A nanobody against the bacterial ribosomal protein uL23

A lysine on one strand of the target is the most distinctive residue of this site: in the starting model, aromatic rings of the nanobody lie against it while acidic side chains pair with its charged tip. The target is uL23, a protein of the large subunit of the bacterial ribosome.

Target sequence: MTRLLQIIKKPLVTERATHLKASLNQYVFRVTLGASKGDIKRAVEELFKVDVSKVHTMHVRGKFRRMGNSQGAHKPDWKKAIVSVKAGQEIKFGEDVS

Starting nanobody (VHH): QVQLQESGGGLVQAGGSLRLSCAASRSTYFFFSMNWYRQPPGMQRELVATIFYDGETNYADSVKGRFTISRDRARNTVYLQMNSLKPEDTGVYYCNANALNTRKAVLYSYWGQGTQVTVSS

In silico complex, binder last:
Amino acid sequence: MTRLLQIIKKPLVTERATHLKASLNQYVFRVTLGASKGDIKRAVEELFKVDVSKVHTMHVRGKFRRMGNSQGAHKPDWKKAIVSVKAGQEIKFGEDVS
Amino acid sequence: QVQLQESGGGLVQAGGSLRLSCAASRSTYFFFSMNWYRQPPGMQRELVATIFYDGETNYADSVKGRFTISRDRARNTVYLQMNSLKPEDTGVYYCNANALNTRKAVLYSYWGQGTQVTVSS
Repeated sequence: MTRLLQIIKKPLVTERATHLKASLNQYVFRVTLGASKGDIKRAVEELFKVDVSKVHTMHVRGKFRRMGNSQGAHKPDWKKAIVSVKAGQEIKFGEDVS
Repeated sequence: QVQLQESGGGLVQAGGSLRLSCAASRSTYFFFSMNWYRQPPGMQRELVATIFYDGETNYADSVKGRFTISRDRARNTVYLQMNSLKPEDTGVYYCNANALNTRKAVLYSYWGQGTQVTVSS
């Protein structure tokens, strides 16, 4: 496995992420905070065997906490990436298994 | 395919400790993250702890400072060290992995069968 594996930390499966996949062929990931758009594009293309047409990133603040917050965990800053995949290609998600 | 097998559950008195293990079957899959969830009696399953591929960890507020998630890459096993256990920690604990089949380029979410943890007062 290559260093590219450390760039993509987690697919996000929120209601909005599901909508982006279905309607726009866009996929949402949590990525390493220091990752560039080029790093992310390369990582997604190598890991998922797709062509990436666009990467949009945003910094997500993680230090916001409140007493009684139901999230419950320490929340460091992280980076969100929205990855557009070439028309006719997709990142495949298998069904959940137990 | 990946199978996850939890172990280490049981009955323990409040204030005690348990260590859960989750062994993943040998595979060529890449694991983005490994998670522990728990389902208290009569309640919905809730996330307890996460370990990412790079080693970063996150915890639910209710277990922070008491539980520690760790990983042995050589054994393909993730652990949950549970200290200072409380009756509200009672439930079925599930291991979960987000894994990529690198040959097919398909992303899966795998679940174990669960292990019971009971904390008596």

Every structure and effect described here comes from computer prediction, with nothing measured in the laboratory. Residues are numbered sequentially along each chain, not by an antibody scheme.

The lysine is Lys9, which forms a basic patch with target Lys10 and Arg30, facing the binder's CDR2 loop. CDR1 and CDR3 reach the target's helical Leu47 and Phe48, and CDR3 also runs along the target's tail, from Lys92 onward. Each variant is made from the current lead, initially the starting design.

Variant 1. Binder Phe52 to Tyr in CDR2, together with Leu107 to His in CDR3, is predicted to diminish binding. In the current lead, Phe52 rests on target Lys9, Lys10 and Arg30, while Leu107 lies against target Pro11 and Phe93 and makes backbone hydrogen bonds to Lys92 and Gly94. The variant cannot be placed reliably. Both changes add polarity at packing positions, and either could be responsible.

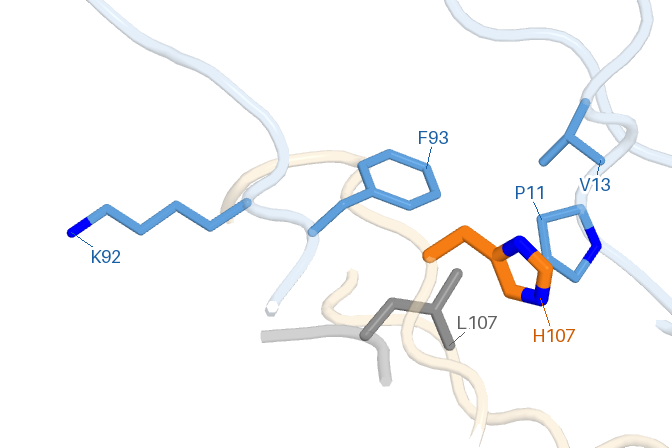
Leu107 to His, overlaid on the earlier pose, with the old side chain gray, the new one orange, and target Pro11, Val13, Lys92 and Phe93 blue. These views use one predicted model apiece and draw its polar contacts as dashes; the description keeps to bonds found in a majority of the models.

Variant 2. Changing Tyr110 to Arg in CDR3 leaves computed binding about the same. The tyrosine touches target Val97, whereas the arginine lies against Asp96 and forms a salt bridge with it. The charge pair may simply offset the lost nonpolar contact. Tyr110 stays for now.

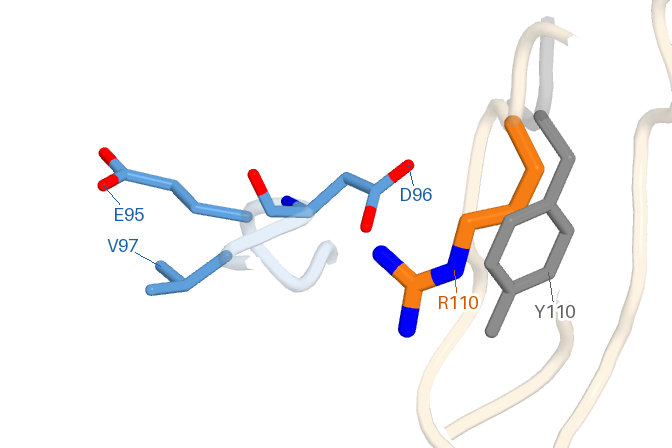
Tyr110 to Arg beside target Glu95, Asp96 and Val97.

Variant 3. With Phe52 to Leu alone, the nanobody is less likely to bind, by the model. No dependable pose shows what replaces the ring's contacts with target Lys9, Lys10 and Arg30. Leucine is still hydrophobic, so the loss suggests that a flat aromatic face matters against these long cationic side chains.

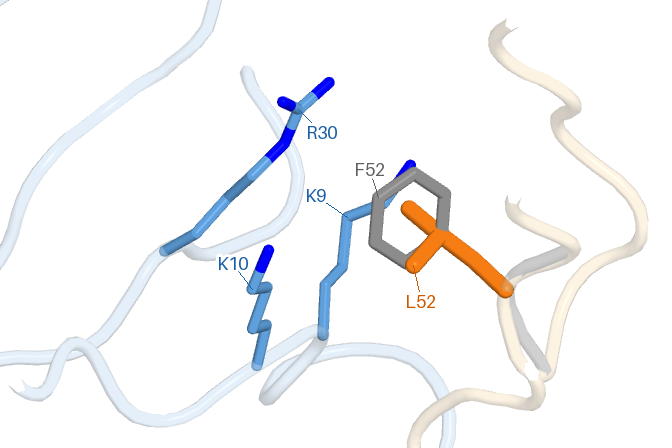
Phe52 to Leu, overlaid on the earlier pose, with target Lys9, Lys10 and Arg30.

Variant 4. Ala105 to Trp in CDR3 sends computed binding down. The alanine's methyl group sits against target Phe48 and Lys49. An indole may be too bulky for so close an approach, although the variant's placement is too uncertain to demonstrate a clash.

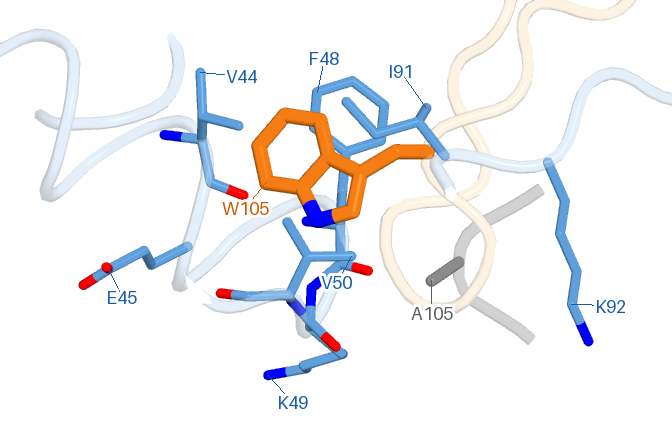
Ala105 to Trp, overlaid on the earlier pose, near target Glu45, Phe48, Lys49 and Lys92.

Variant 5. Asp54 to Ser in CDR2 comes with Thr102 to Ser in CDR3, and the variant is predicted to bind worse. Asp54 forms a salt bridge with target Lys9, while Thr102 has no persistent partner. Losing the charge is the likelier cause, but the changes are not separated and the new complex is poorly defined.

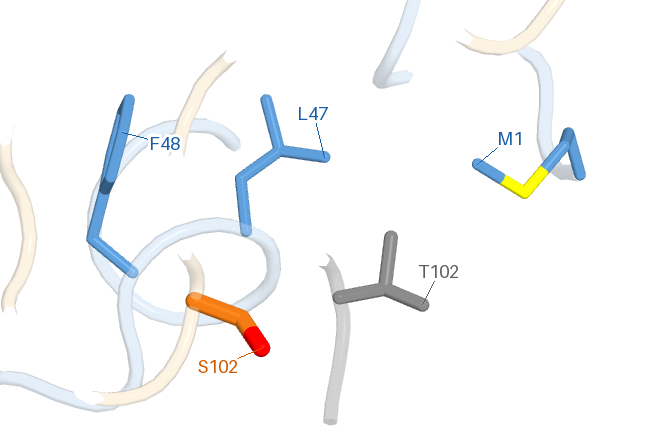
Thr102 to Ser, overlaid on the earlier pose, with target Met1, Leu47 and Phe48.

Variant 6. Arg103 to Glu and Tyr110 to Val, both in CDR3, are together predicted to boost binding. Position 103 makes no lasting contact before or after, and valine touches target Val97 as tyrosine does. The contacts therefore do not explain the gain, and neither change can take sole credit. This variant becomes the current lead.

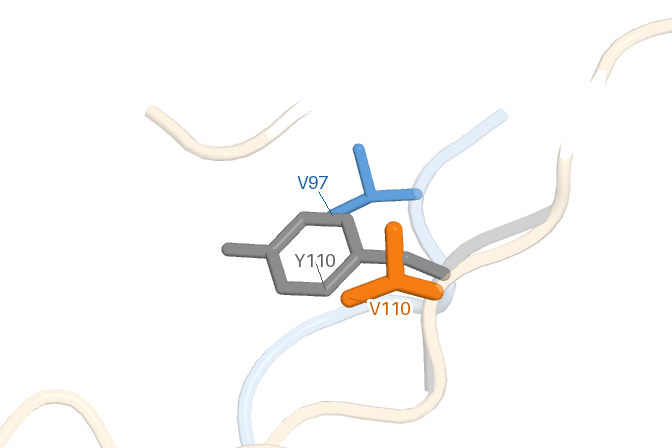
Tyr110 to Val next to target Val97.

Variant 7. When binder Phe52 changes to Ala, computed binding goes down sharply. A methyl group cannot cover the surface that the ring occupies on target Lys9, Lys10 and Arg30, and no convincing pose emerges. Taken with the leucine result, this suggests that both size and aromatic character count here.

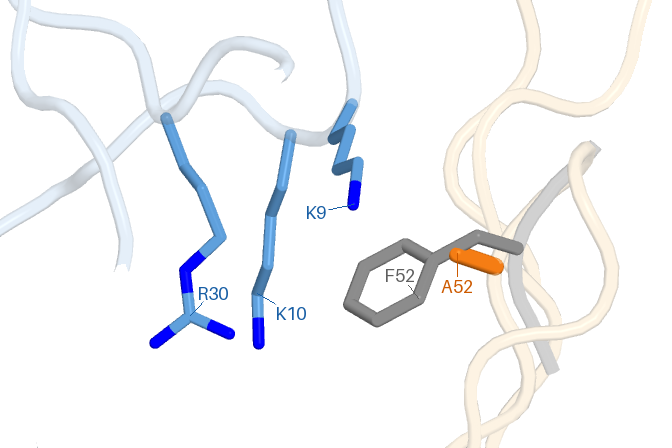
Phe52 to Ala with target Lys9, Lys10 and Arg30.

Variant 8. Phe32 to Asp in CDR1 makes the nanobody far less likely to bind, by the model. The phenylalanine nestles against target Ile8, Leu47 and Phe48, and the variant has no well-defined placement. A carboxylate on this hydrophobic patch would probably have to shed water with little in return.

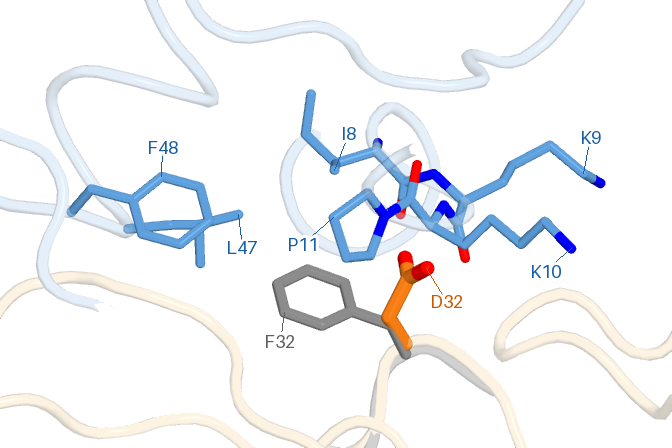
Phe32 to Asp, overlaid on the earlier pose, near target Ile8, Lys9, Leu47 and Phe48.

Variant 9. Shortening Glu56 to Asp in CDR2 has no clear effect on predicted binding. Glutamate forms salt bridges with target Lys9 and Arg30, while aspartate reaches only Lys9. The link to Arg30 thus appears dispensable. The current lead keeps Glu56.

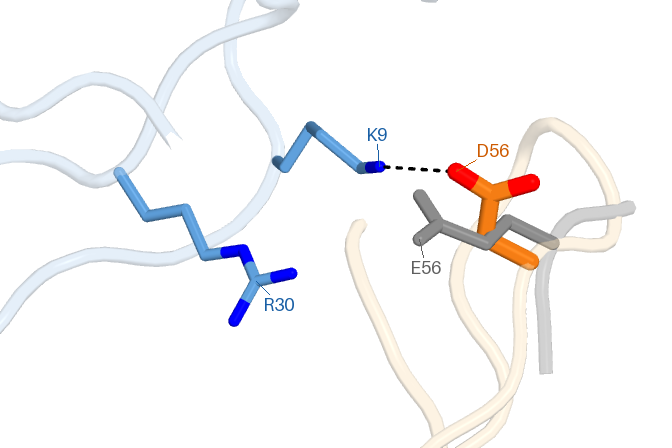
Glu56 to Asp with target Lys9 and Arg30.

Variant 10. With Ser33 to Asn in CDR1, the nanobody is predicted to bind better. Serine only grazes target Lys9 and Lys10, but the longer asparagine forms a hydrogen bond to the backbone of Lys9. A bond to the relatively fixed main chain plausibly helps anchor the loop. Asn33 joins the current lead.

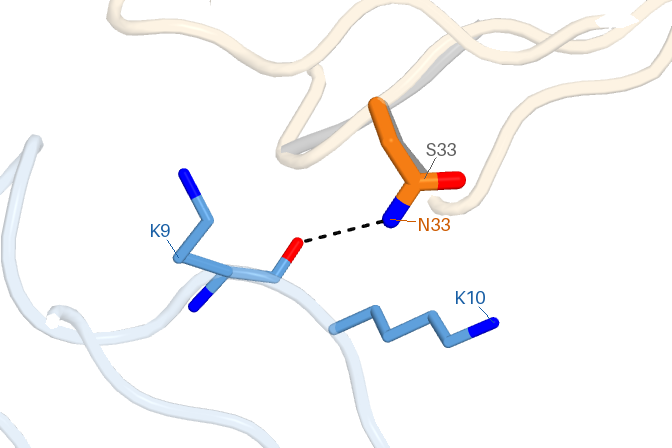
Ser33 to Asn beside target Lys9 and Lys10.

Variant 11. Combining binder Phe32 to Val with Phe52 to Trp is predicted to diminish binding greatly. Phe32 normally meets target Ile8, Leu47 and Phe48, and Phe52 the basic patch, but the new contacts cannot be read with confidence. Valine may be too short, tryptophan too large, or both.

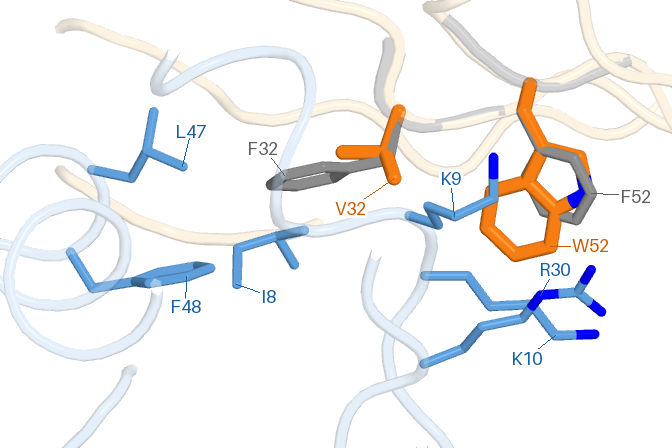
Phe32 to Val and Phe52 to Trp, overlaid on the earlier pose, with target Ile8, Lys9, Lys10, Arg30, Leu47 and Phe48.

Variant 12. Ser109 changes to Asn in CDR3, and computed binding goes up. The main-chain hydrogen bond to target Val97 persists, and the larger side chain now also leans on Asp96. That added contact may steady the pairing with the target's tail. Asn109 is carried forward.

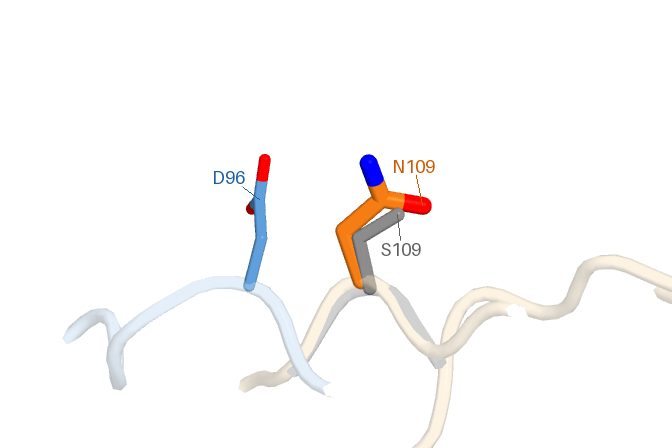
Ser109 to Asn beside target Asp96.

Variant 13. A nanobody carrying Phe52 to Tyr and Leu107 to Glu is predicted to bind far worse. In the current lead, Phe52 covers target Lys9 and Arg30, and Leu107 sits among target Pro11, Phe48 and Phe93. The variant's pose is unreliable. Placing a charge in that nonpolar cluster is a likely penalty, but Tyr52 is never tested alone and may share the blame.

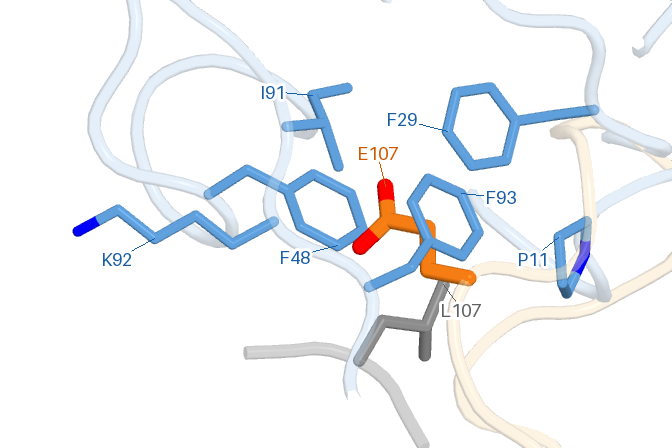
Leu107 to Glu, overlaid on the earlier pose, among target Pro11, Phe29, Phe48 and Phe93.

Variant 14. After Asn98 to Asp in CDR3, computed binding is essentially unchanged. The aspartate keeps the contact with target Pro11 and adds a salt bridge to Lys10. Elsewhere, binder Tyr108 loses touch with target Val97, and binder Asn109 with target Asp96, which may cancel the benefit. Asn98 is retained.

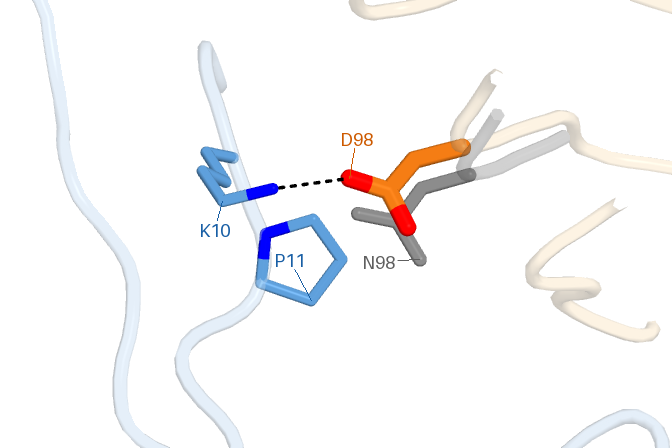
Asn98 to Asp with target Lys10 and Pro11.

Variant 15. Phe32 to Leu in CDR1 and Tyr53 to Val in CDR2 make the nanobody more likely to bind, by the model. Leu32 keeps target Ile8 and trades Leu47 and Phe48 for Lys9, while Val53 keeps target Gln6 and trades Leu5 for Lys9. Binder Phe30 now reaches target Leu47, and binder Asp54 presses against Lys9 and hydrogen-bonds to target Thr32, although binder Asn109 leaves Asp96. The smaller side chains may let the loops settle closer around Lys9, but their separate contributions are unknown. Both enter the current lead.

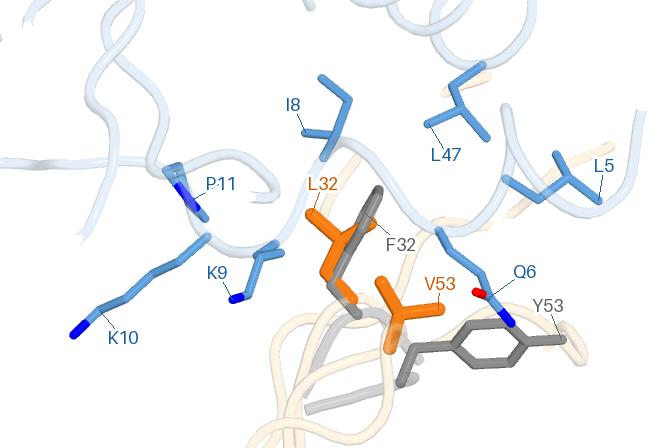
Phe32 to Leu and Tyr53 to Val near target Leu5, Gln6, Ile8, Lys9 and Leu47.

Variant 16. Binder Asp54 to Leu drives computed binding steeply down. The salt bridge and packing with target Lys9 vanish, as does the hydrogen bond to target Thr32, and the leucine touches Gln6 instead. Binder Phe30 also loses target Leu47. As variant 5 hints, this position seems to need the polar interactions of a carboxylate, and Asp54 stays.

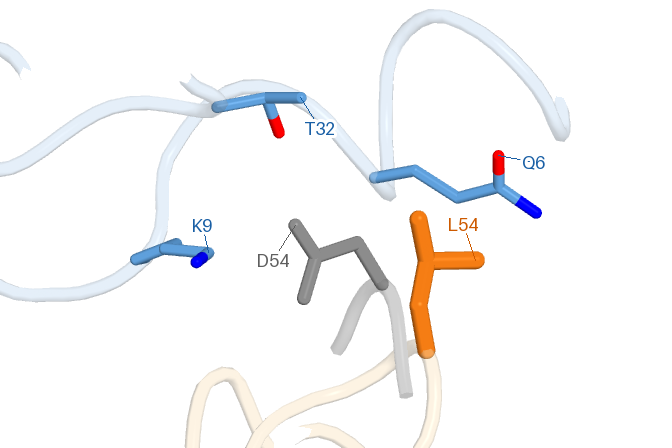
Asp54 to Leu with target Gln6, Lys9 and Thr32.

The best design overall is variant 15, which has a confidently modelled interface and is predicted to bind far better than the start. It carries Phe32 to Leu, Ser33 to Asn, Tyr53 to Val, Arg103 to Glu, Ser109 to Asn and Tyr110 to Val.

Final nanobody: QVQLQESGGGLVQAGGSLRLSCAASRSTYFFLNMNWYRQPPGMQRELVATIFVDGETNYADSVKGRFTISRDRARNTVYLQMNSLKPEDTGVYYCNANALNTEKAVLYNVWGQGTQVTVSS

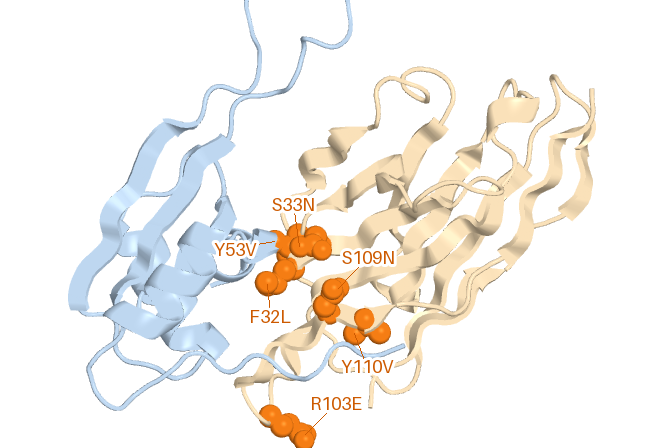
The whole final complex, with the target pale blue, the binder pale orange, and side chains that differ from the start as orange spheres.

The predictions favor a binder that surrounds target Lys9, with phenylalanine at 52, aspartate at 54 and an asparagine at 33 that reaches the target's backbone. Either acidic residue serves at binder position 56. Position 32 suits a sizeable hydrophobic side chain, with leucine doing well alongside valine at 53.

In CDR3, they favor a small residue at 105, a nonpolar one such as leucine at 107 against target Pro11, Phe48 and Phe93, and asparagine at 109, within a stretch whose backbone pairs with the target's tail. Binder position 110 is tolerant, and valine there is favored in combination with glutamate at 103.

The predictions argue against replacing binder Phe52, removing the charge at 54, adding great bulk at 105 or putting acids against the hydrophobic patches. New salt bridges from binder positions 98 and 110 come at the expense of existing packing and bring no clear computed gain.